Side-chain replacements in an antibody Fv against phosphoribosyl-ATP pyrophosphatase

This site on phosphoribosyl-ATP pyrophosphatase from Actinomycetota poses a problem of mixed chemistry. Its helices display glutamates and lysines among nonpolar side chains, next to a polar, acidic loop. An antibody must cover the nonpolar surface while finding partners for the polar groups it shields from water. All structures and binding effects described here are computational predictions, with no experimental measurement behind them.

Target sequence: MTFEELYNLLEQKKLANPDESNSAMYLALGSSAIGKKVLEEAAESWMAAEFESKENTCAEIAQLLYWTALLAVSANISLEELQNEL

Starting Fv: VH: QVQLVQSGAEVKKPGASVKVSCRASGYSITDNPLSWVRQAPGQGLEWMGWIYAESGKSDYSQKLQGRVTMTTDTSTNTVYMELRTLQSDDTAVYYCARDDSVAEVLSGLRGRGVWGQGTTVTVSS VL: DVVMTQSPLSLPVTLGQPASISCRSSQSLVEGFGIRLLNWFQQGPGQSPRRLIYKASRRASGVPDRFSGSGSGTDFTLKISRVEAEDVGVYYCMQTAKMPRTFGGGTKVEIK

Folding the sequences together gives this model.
């Protein structure tokens, strides 16, 4: 799955039933709940990079990318808008 | 240190209501959603629902929808679970639980979560 | 609701021997970039449950390395490489992929 594919999937989750997936549930909870997950996953990524395997670090960074994408979607940022800042 | 301390045991008759409290210390209940889980005697664990104090949003299991209400009091850092129209099969130990926060991850307490000690509710006629 | 099926329901084991517990879900528990939304809990006699494994394979802090989790999709396994006396209790899997969150029925581990 590419980042673009993930982003599009998460945008579809904005309209989904919150019971349908963890992503849809967090979108219903709002950006504050999602932002706290971003901070948590950033900490997991840092600790993995310092103390764990390359495999664990890669997995945690991928999950950080997921949570940051979900945060952006919750803030109504399109992928194009986000990409314009890179 | 993060703790969840629950109210004491309750004995109720069918048709009554019970309200169990879960008082947090060492963190603010606005930091993370808090869940309630129950366990009938000799049975497995059943997830009841959760509440996010910051937004006031909650989500309940379909089985309990309409009979359960979760509320918060941020001034006392306490979450409440009220179960109405009690039946004998509501007899259980009721737990509150929270997942890790950033502080636990950075302090090396990752993945364990925090659970209350449990509250026994007995419903008998 | 996502149905979580554990096997075996009872697992008598000799001290020092391996143990393996299966958890099967009625729906995939994988989301996002391969996030596996499956947890394992242990409940000792008279105690609150404790999480052993999160994200299918990550050990919680303080959990001995004799515990390992594996699996993806709908099939997950908890292994104890050498059972010790303190491992007695009931083990539950729990999914967080869909609401409501659901537990497996439990596996009672006992020393025979």
């Amino acid at each position: 799955m590419t980042f673009e594919e993930l982003y599009n999937l998460l945008e579809q989750k904005k309209l989904a039933n919150p019971d349908e997936s963890n992503s849809a549930m967090y979108l219903a909870l709002g950006s504050s709940a999602i932002g706290k997950k971003v901070l948590e996953e950033a900490a997991e990524s840092w600790m993995a990079a310092e103390f764990e395997s390359k495999e664990n670090t890669c997995a945690e960074i991928a999950q950080l990318l997921y949570w940051t994408a979900l945060l952006a979607v919750s803030a109504n940022i399109s992928l194009e808008e986000l990409q314009n800042e890179l | 240190q993060v703790q969840l301390v629950q109210s004491g045991a309750e004995v109720k008759k069918p048709g009554a209501s019970v309200k169990v409290s879960c008082r947090a210390s060492g963190y603010s209940i606005t930091d993370n959603p808090l869940s309630w889980v129950r366990q009938a005697p000799g049975q497995g664990l059943e997830w009841m629902g959760w509440i996010y104090a910051e937004s006031g949003k909650s989500d309940y299991s379909q089985k309990l929808q309409g009979r359960v209400t979760m509320t918060t009091d941020t001034s006392t850092n306490t979450v409440y679970m009220e179960l109405r129209t009690l039946q004998s099969d509501d007899t259980a130990v009721y737990y509150c639980a929270r997942d890790d926060s950033v502080a636990e991850v950075l302090s090396g307490l990752r993945g364990r979560g925090v659970w209350g000690q449990g509250t026994t509710v007995t419903v008998s006629s | 609701d996502v149905v979580m099926t554990q096997s075996p329901l009872s697992l008598p084991v000799t001290l020092g021997q391996p143990a393996s517990i299966s958890c099967r879900s009625s729906q995939s528990l994988v989301e996002g970039f391969g996030i596996r939304l499956l947890n394992w809990f242990q409940q000792g006699p008279g105690q609150s449950p404790r999480r052993l494994i999160y994200k299918a394979s990550r050990r919680a802090s303080g959990v001995p390395d004799r515990f390992s989790g594996s699996g993806s999709g709908t099939d997950f396994t908890l292994k104890i490489s050498r059972v010790e006396a303190e491992d007695v209790g009931v083990y539950y899997c729990m999914q967080t992929a869909k609401m409501p969150r659901t537990f497996g029925g439990g596996t009672k581990v006992e020393i025979k």

Residues are numbered sequentially along each chain, not by an antibody convention.

When light-chain Lys98→Tyr is introduced into the starting design, predicted binding holds steady. In CDR-L3, the lysine lies against target Glu20 and hydrogen-bonds to its backbone. Tyrosine keeps the contact without the bond, which suggests that the bond adds little or that the ring compensates for it. Lysine stays.

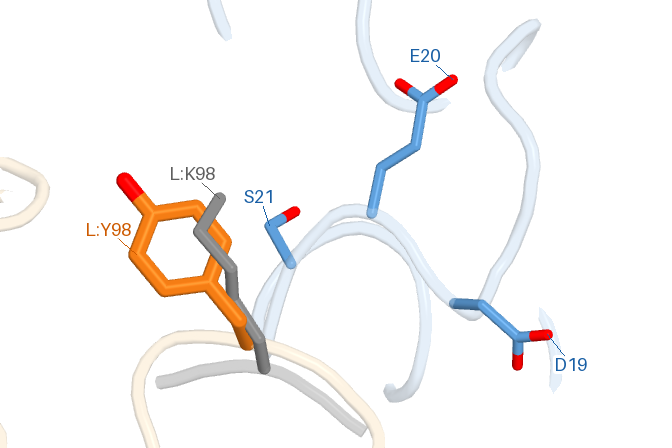
Light-chain Lys98→Tyr, with the old side chain in gray, the new one in orange, and target Asp19, Glu20 and Ser21 in blue. The close-ups each come from a single predicted structure, whose polar contacts are dashed; the text counts only contacts that most of the models share.

The light-chain Ala97→Tyr variant is predicted to bind more strongly than the starting design. This CDR-L3 position keeps its backbone hydrogen bond to target Asn22, while the phenol adds contact with target Ser21 and a hydrogen bond to target Lys13. Among several shifts in CDR-L1, light-chain Glu31 gains a salt bridge to the same lysine. Engaging Lys13 plausibly explains the gain, and the replacement is carried forward.

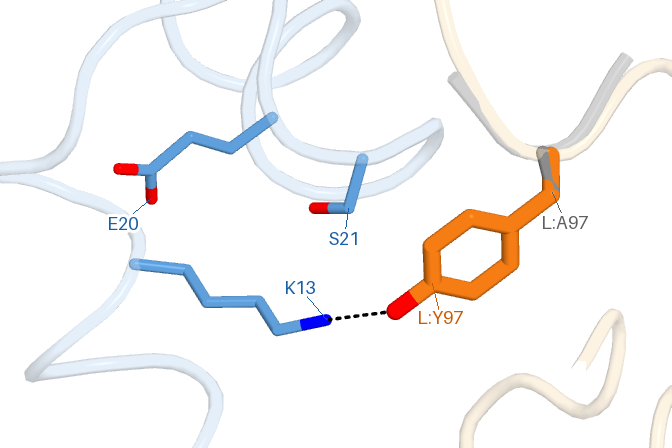
Light-chain Ala97→Tyr beside target Lys13, Glu20 and Ser21.

If heavy-chain Pro33→Ile/light-chain Thr96→His were added, binding would be expected to improve. The CDR-H1 proline has no stable contact, whereas isoleucine meets target Tyr26 and Leu29, a natural match for a nonpolar side chain. Heavy-chain Tyr52 also gains a hydrogen bond to target Ser32. In CDR-L3, histidine only grazes target Asn22, as threonine does. The contacts point toward isoleucine, but this step cannot separate the two replacements, and both are kept.

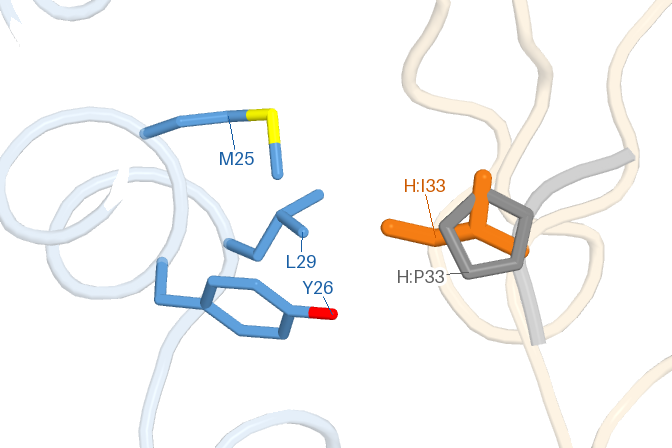
Heavy-chain Pro33→Ile beside target Met25, Tyr26 and Leu29.

When light-chain Ile35→Met is introduced into the best design so far, computed binding improves. Both residues rest against target Gln63 and Tyr66 from CDR-L1, and neighboring contacts are both gained and lost, so the cause is unclear. The flexible, unbranched methionine may fit this helical surface more comfortably. It is carried forward.

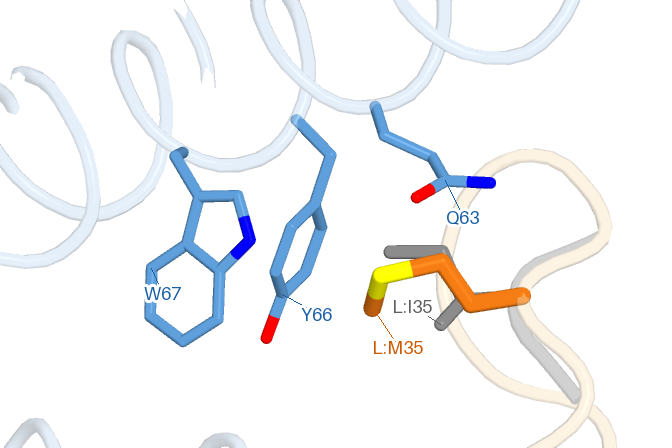
Light-chain Ile35→Met beside target Gln63, Tyr66 and Trp67.

In the model, the heavy-chain Val102→Leu variant seems to bind about as strongly as the best design so far. Either CDR-H3 side chain touches target Leu39 and Glu40, and the extra carbon finds no new partner. Valine is retained.

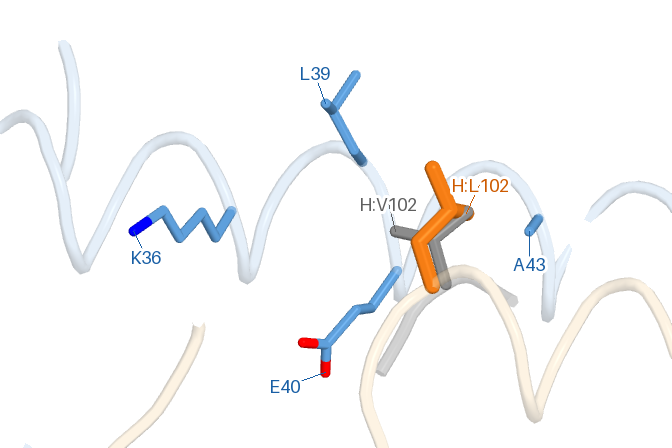
Heavy-chain Val102→Leu beside target Lys36, Leu39, Glu40 and Ala43.

If light-chain Gly32→Met were made, predicted binding would be severely compromised. The CDR-L1 glycine only skims the target, while methionine reaches target Leu6, Leu9, Leu10, Lys13 and Tyr66. However, adjacent light-chain Glu31 loses its salt bridge to target Lys13 and its close fit against target Asn22 and Ser23. The added bulk appears to disturb a polar network worth more than the new contacts, and glycine stays.

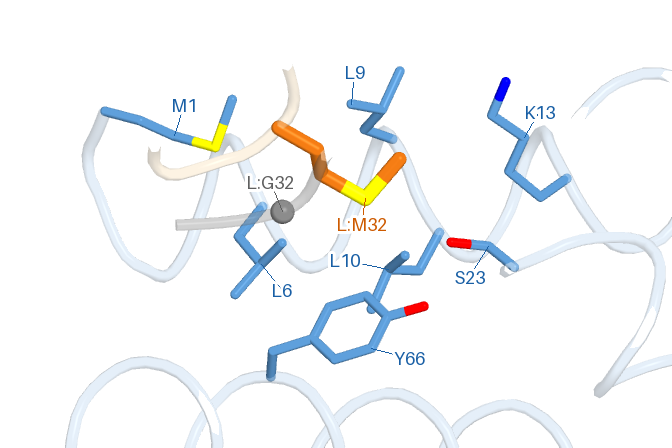
Light-chain Gly32→Met among target Leu6, Leu9, Leu10, Lys13 and Tyr66.

When light-chain Met35→Asp is introduced, modelled binding declines sharply. Aspartate still touches target Gln63 but no longer reaches Tyr66. In the same loop, light-chain Glu31 loses its salt bridge, and light-chain Phe33 parts from target Phe3 and Leu65. A short, charged side chain is costly to remove from water and probably a poor substitute against an aromatic ring. Methionine remains.

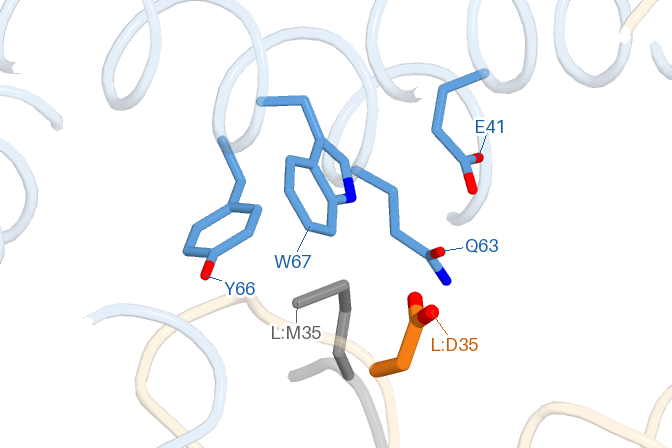
Light-chain Met35→Asp beside target Glu41, Gln63, Tyr66 and Trp67.

The light-chain Phe33→Leu variant is predicted to bind less strongly than the best design so far. The CDR-L1 phenylalanine spans a largely nonpolar patch of target Met1, Thr2, Phe3, Leu6, Ala62 and Leu65. Leucine holds only Met1, Leu6 and Ala62, and light-chain Tyr97 loses its bond to target Lys13. The patch seems to need the breadth of the ring, so phenylalanine is kept.

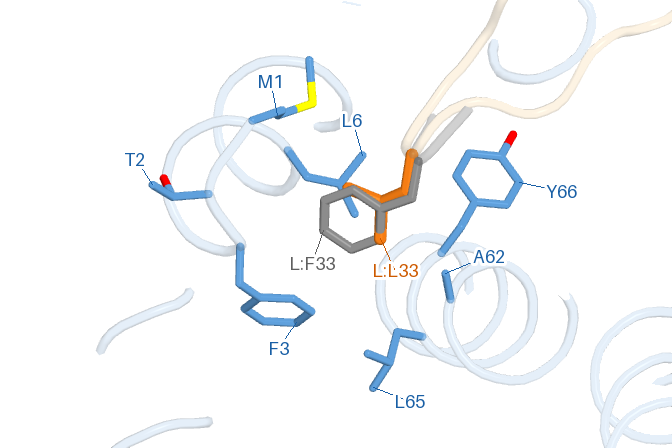
Light-chain Phe33→Leu among target Met1, Thr2, Phe3, Leu6, Ala62 and Leu65.

If light-chain Glu31→Gln were made, binding would be expected to weaken. The CDR-L1 glutamate pairs with target Lys13 and hydrogen-bonds to target Ser23. Glutamine bonds to target Asn22, Ser23 and Tyr66 but cannot form a salt bridge, and the link from light-chain Tyr97 to Lys13 also disappears. Since the two side chains are similar in size, the charge is probably what matters. Glutamate stays.

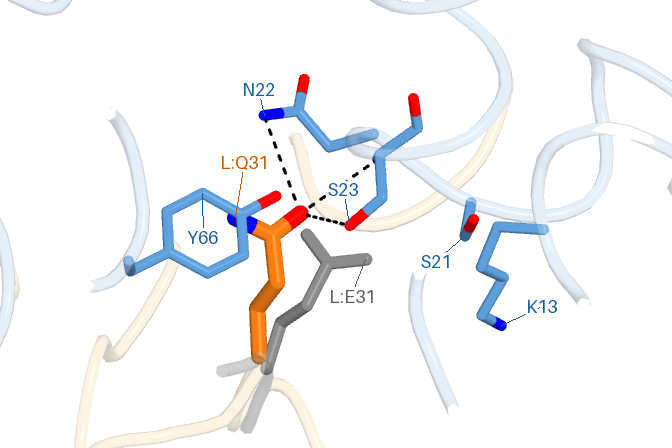
Light-chain Glu31→Gln beside target Lys13, Asn22, Ser23 and Tyr66.

When light-chain Met35→Ile/Tyr97→Leu is introduced, predicted binding declines. Isoleucine keeps methionine's partners. Leucine preserves the backbone bond to target Asn22 but gives up target Lys13 and Ser21, and light-chain Glu31 loses its salt bridge. The earlier step from isoleucine to methionine suggests that the reversal carries some of the cost, leaving leucine's share uncertain. Neither replacement is kept.

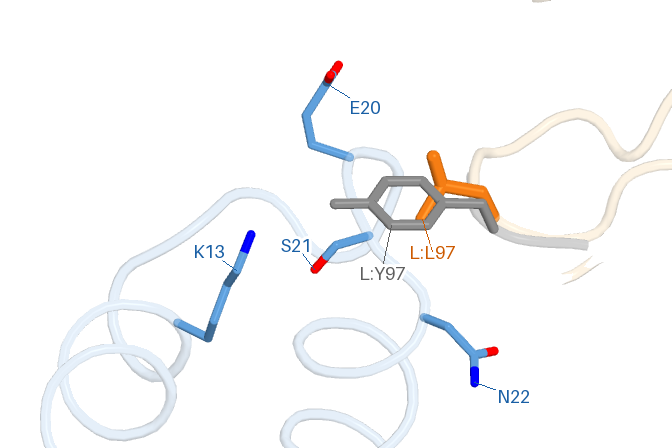
Light-chain Tyr97→Leu beside target Lys13, Glu20, Ser21 and Asn22.

As modelled, the light-chain Leu37→Pro variant seems to bind far less strongly than the best design so far. The CDR-L1 leucine rests on target Asn22, whereas proline makes no lasting contact. Light-chain Glu31 also loses its close fit against target Asn22 and Ser23 and its bond to the Ser23 backbone. Proline restricts the backbone and lacks an amide hydrogen, so it may distort the loop as well as remove a contact. Leucine is retained.

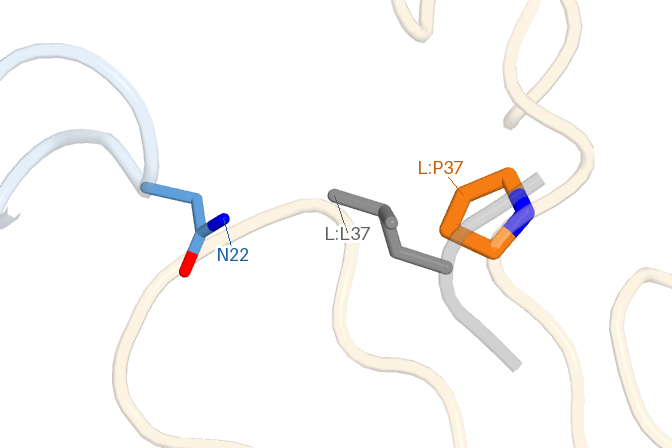
Light-chain Leu37→Pro beside target Asn22.

If heavy-chain Val102→Ile/light-chain Tyr97→His were made, binding would be expected to suffer. Isoleucine touches target Leu39 but loses Glu40. Histidine retains target Ser21 and Asn22, yet target Lys13 loses both its hydrogen bond and its salt bridge with the light chain. The shorter side chain may not reach that lysine, although either replacement could contribute. Both are dropped.

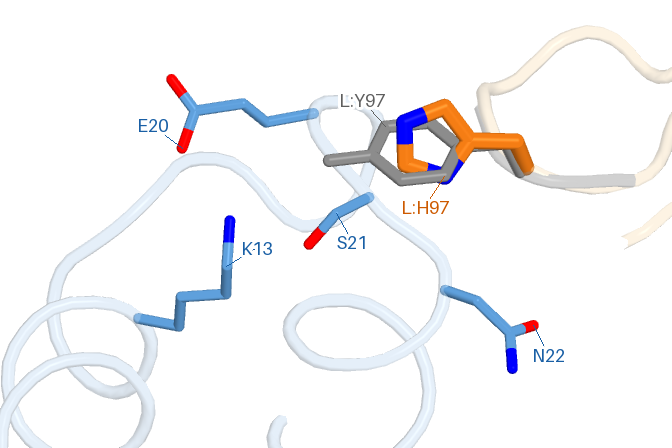
Light-chain Tyr97→His beside target Lys13, Glu20, Ser21 and Asn22.

When heavy-chain Asp100→Asn is introduced, computed binding is essentially unchanged. The CDR-H3 aspartate only brushes target Glu40, and asparagine has no consistent partner. Removing a negative charge near a glutamate could relieve repulsion, but this position appears too loosely engaged for that to matter. Aspartate stays.

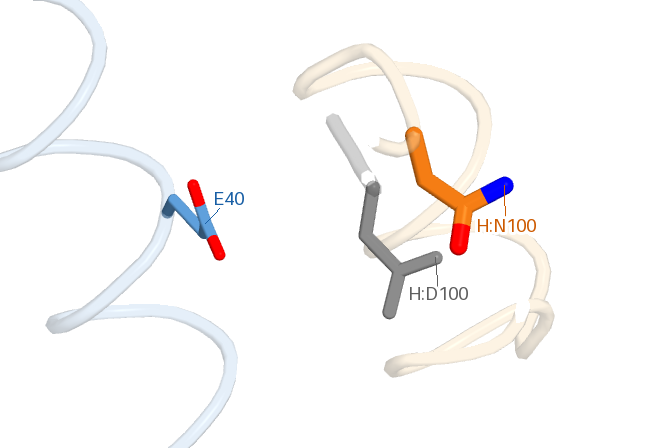
Heavy-chain Asp100→Asn near target Glu40.

The heavy-chain Glu54→Asp variant is predicted to bind about as strongly as the best design so far. From CDR-H2, either acid hydrogen-bonds to target Ser32 and forms a salt bridge with target Lys36. The flexible lysine can probably accommodate the shorter side chain. Glutamate is retained.

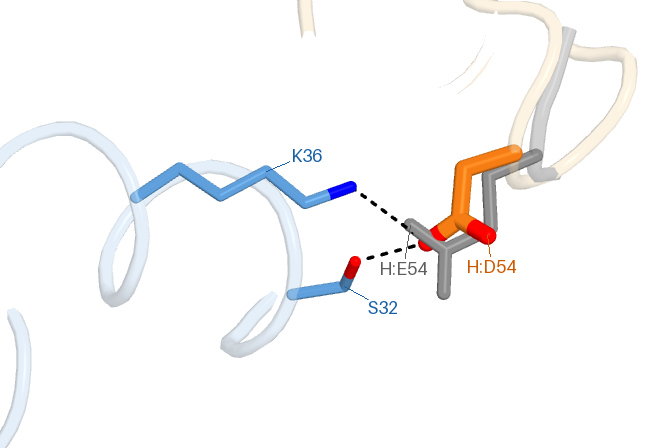
Heavy-chain Glu54→Asp beside target Ser32 and Lys36.

If heavy-chain Ile33→Trp were made, modelled binding would be compromised. Tryptophan keeps target Leu29 and trades Tyr26 for Met25, but three CDR-H2 contacts disappear. Heavy-chain Trp50 leaves target Leu29, heavy-chain Tyr52 loses its bond to target Ser32, and heavy-chain Lys57 loses its bond to the backbone of target Ala28. The large indole probably crowds these neighbors, and isoleucine stays.

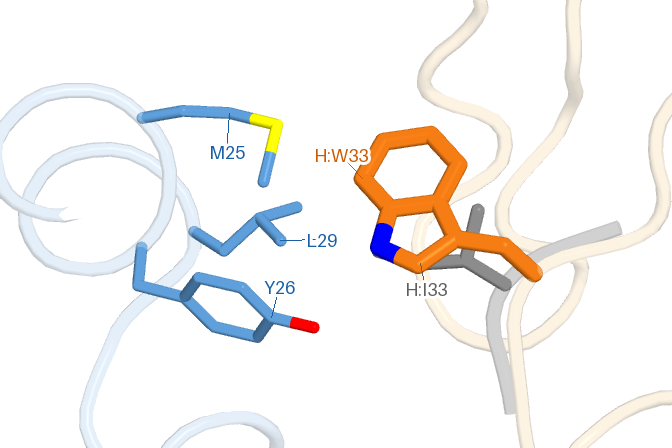
Heavy-chain Ile33→Trp beside target Met25, Tyr26 and Leu29.

The best design overall combines heavy-chain Pro33→Ile with light-chain Ile35→Met/Thr96→His/Ala97→Tyr. It is predicted to bind far more strongly than the starting design, and its interface is modelled with confidence.

Final Fv: VH: QVQLVQSGAEVKKPGASVKVSCRASGYSITDNILSWVRQAPGQGLEWMGWIYAESGKSDYSQKLQGRVTMTTDTSTNTVYMELRTLQSDDTAVYYCARDDSVAEVLSGLRGRGVWGQGTTVTVSS VL: DVVMTQSPLSLPVTLGQPASISCRSSQSLVEGFGMRLLNWFQQGPGQSPRRLIYKASRRASGVPDRFSGSGSGTDFTLKISRVEAEDVGVYYCMQHYKMPRTFGGGTKVEIK

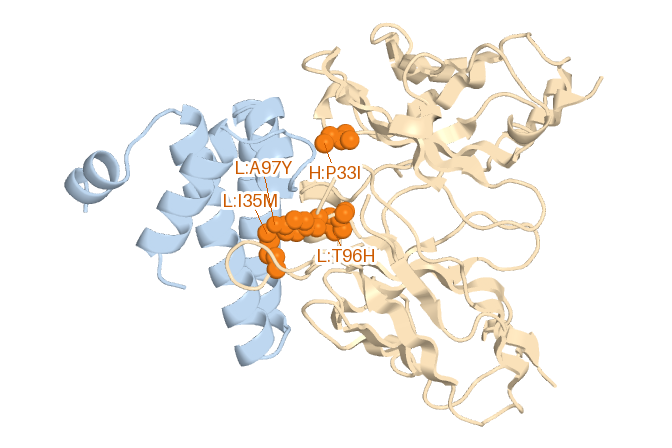
The final complex, with the target in pale blue, the Fv in pale orange, and the side chains that differ from the start as orange spheres.

Against this target, the predictions favor a light chain that engages target Lys13 twice, through a glutamate at position 31 and a tyrosine at 97. They also favor a broad aromatic ring at light-chain 33 for the nonpolar patch, methionine at light-chain 35 against target Gln63 and Tyr66, and retention of light-chain Gly32 and Leu37. On the heavy chain, a medium-sized nonpolar residue at 33 appears to suit target Tyr26 and Leu29, although its benefit is not separated from that of light-chain His96. There is latitude for either acid at heavy-chain 54, valine or leucine at heavy-chain 102, aspartate or asparagine at heavy-chain 100, and lysine or tyrosine at light-chain 98.

The largest predicted penalties all fall in CDR-L1, from bulk at position 32, aspartate at 35 and proline at 37. Smaller ones follow from neutralizing light-chain Glu31, shrinking light-chain Phe33 or placing tryptophan at heavy-chain 33. In general, the predictions favor added contact where the neighboring salt bridges and hydrogen bonds largely survive it.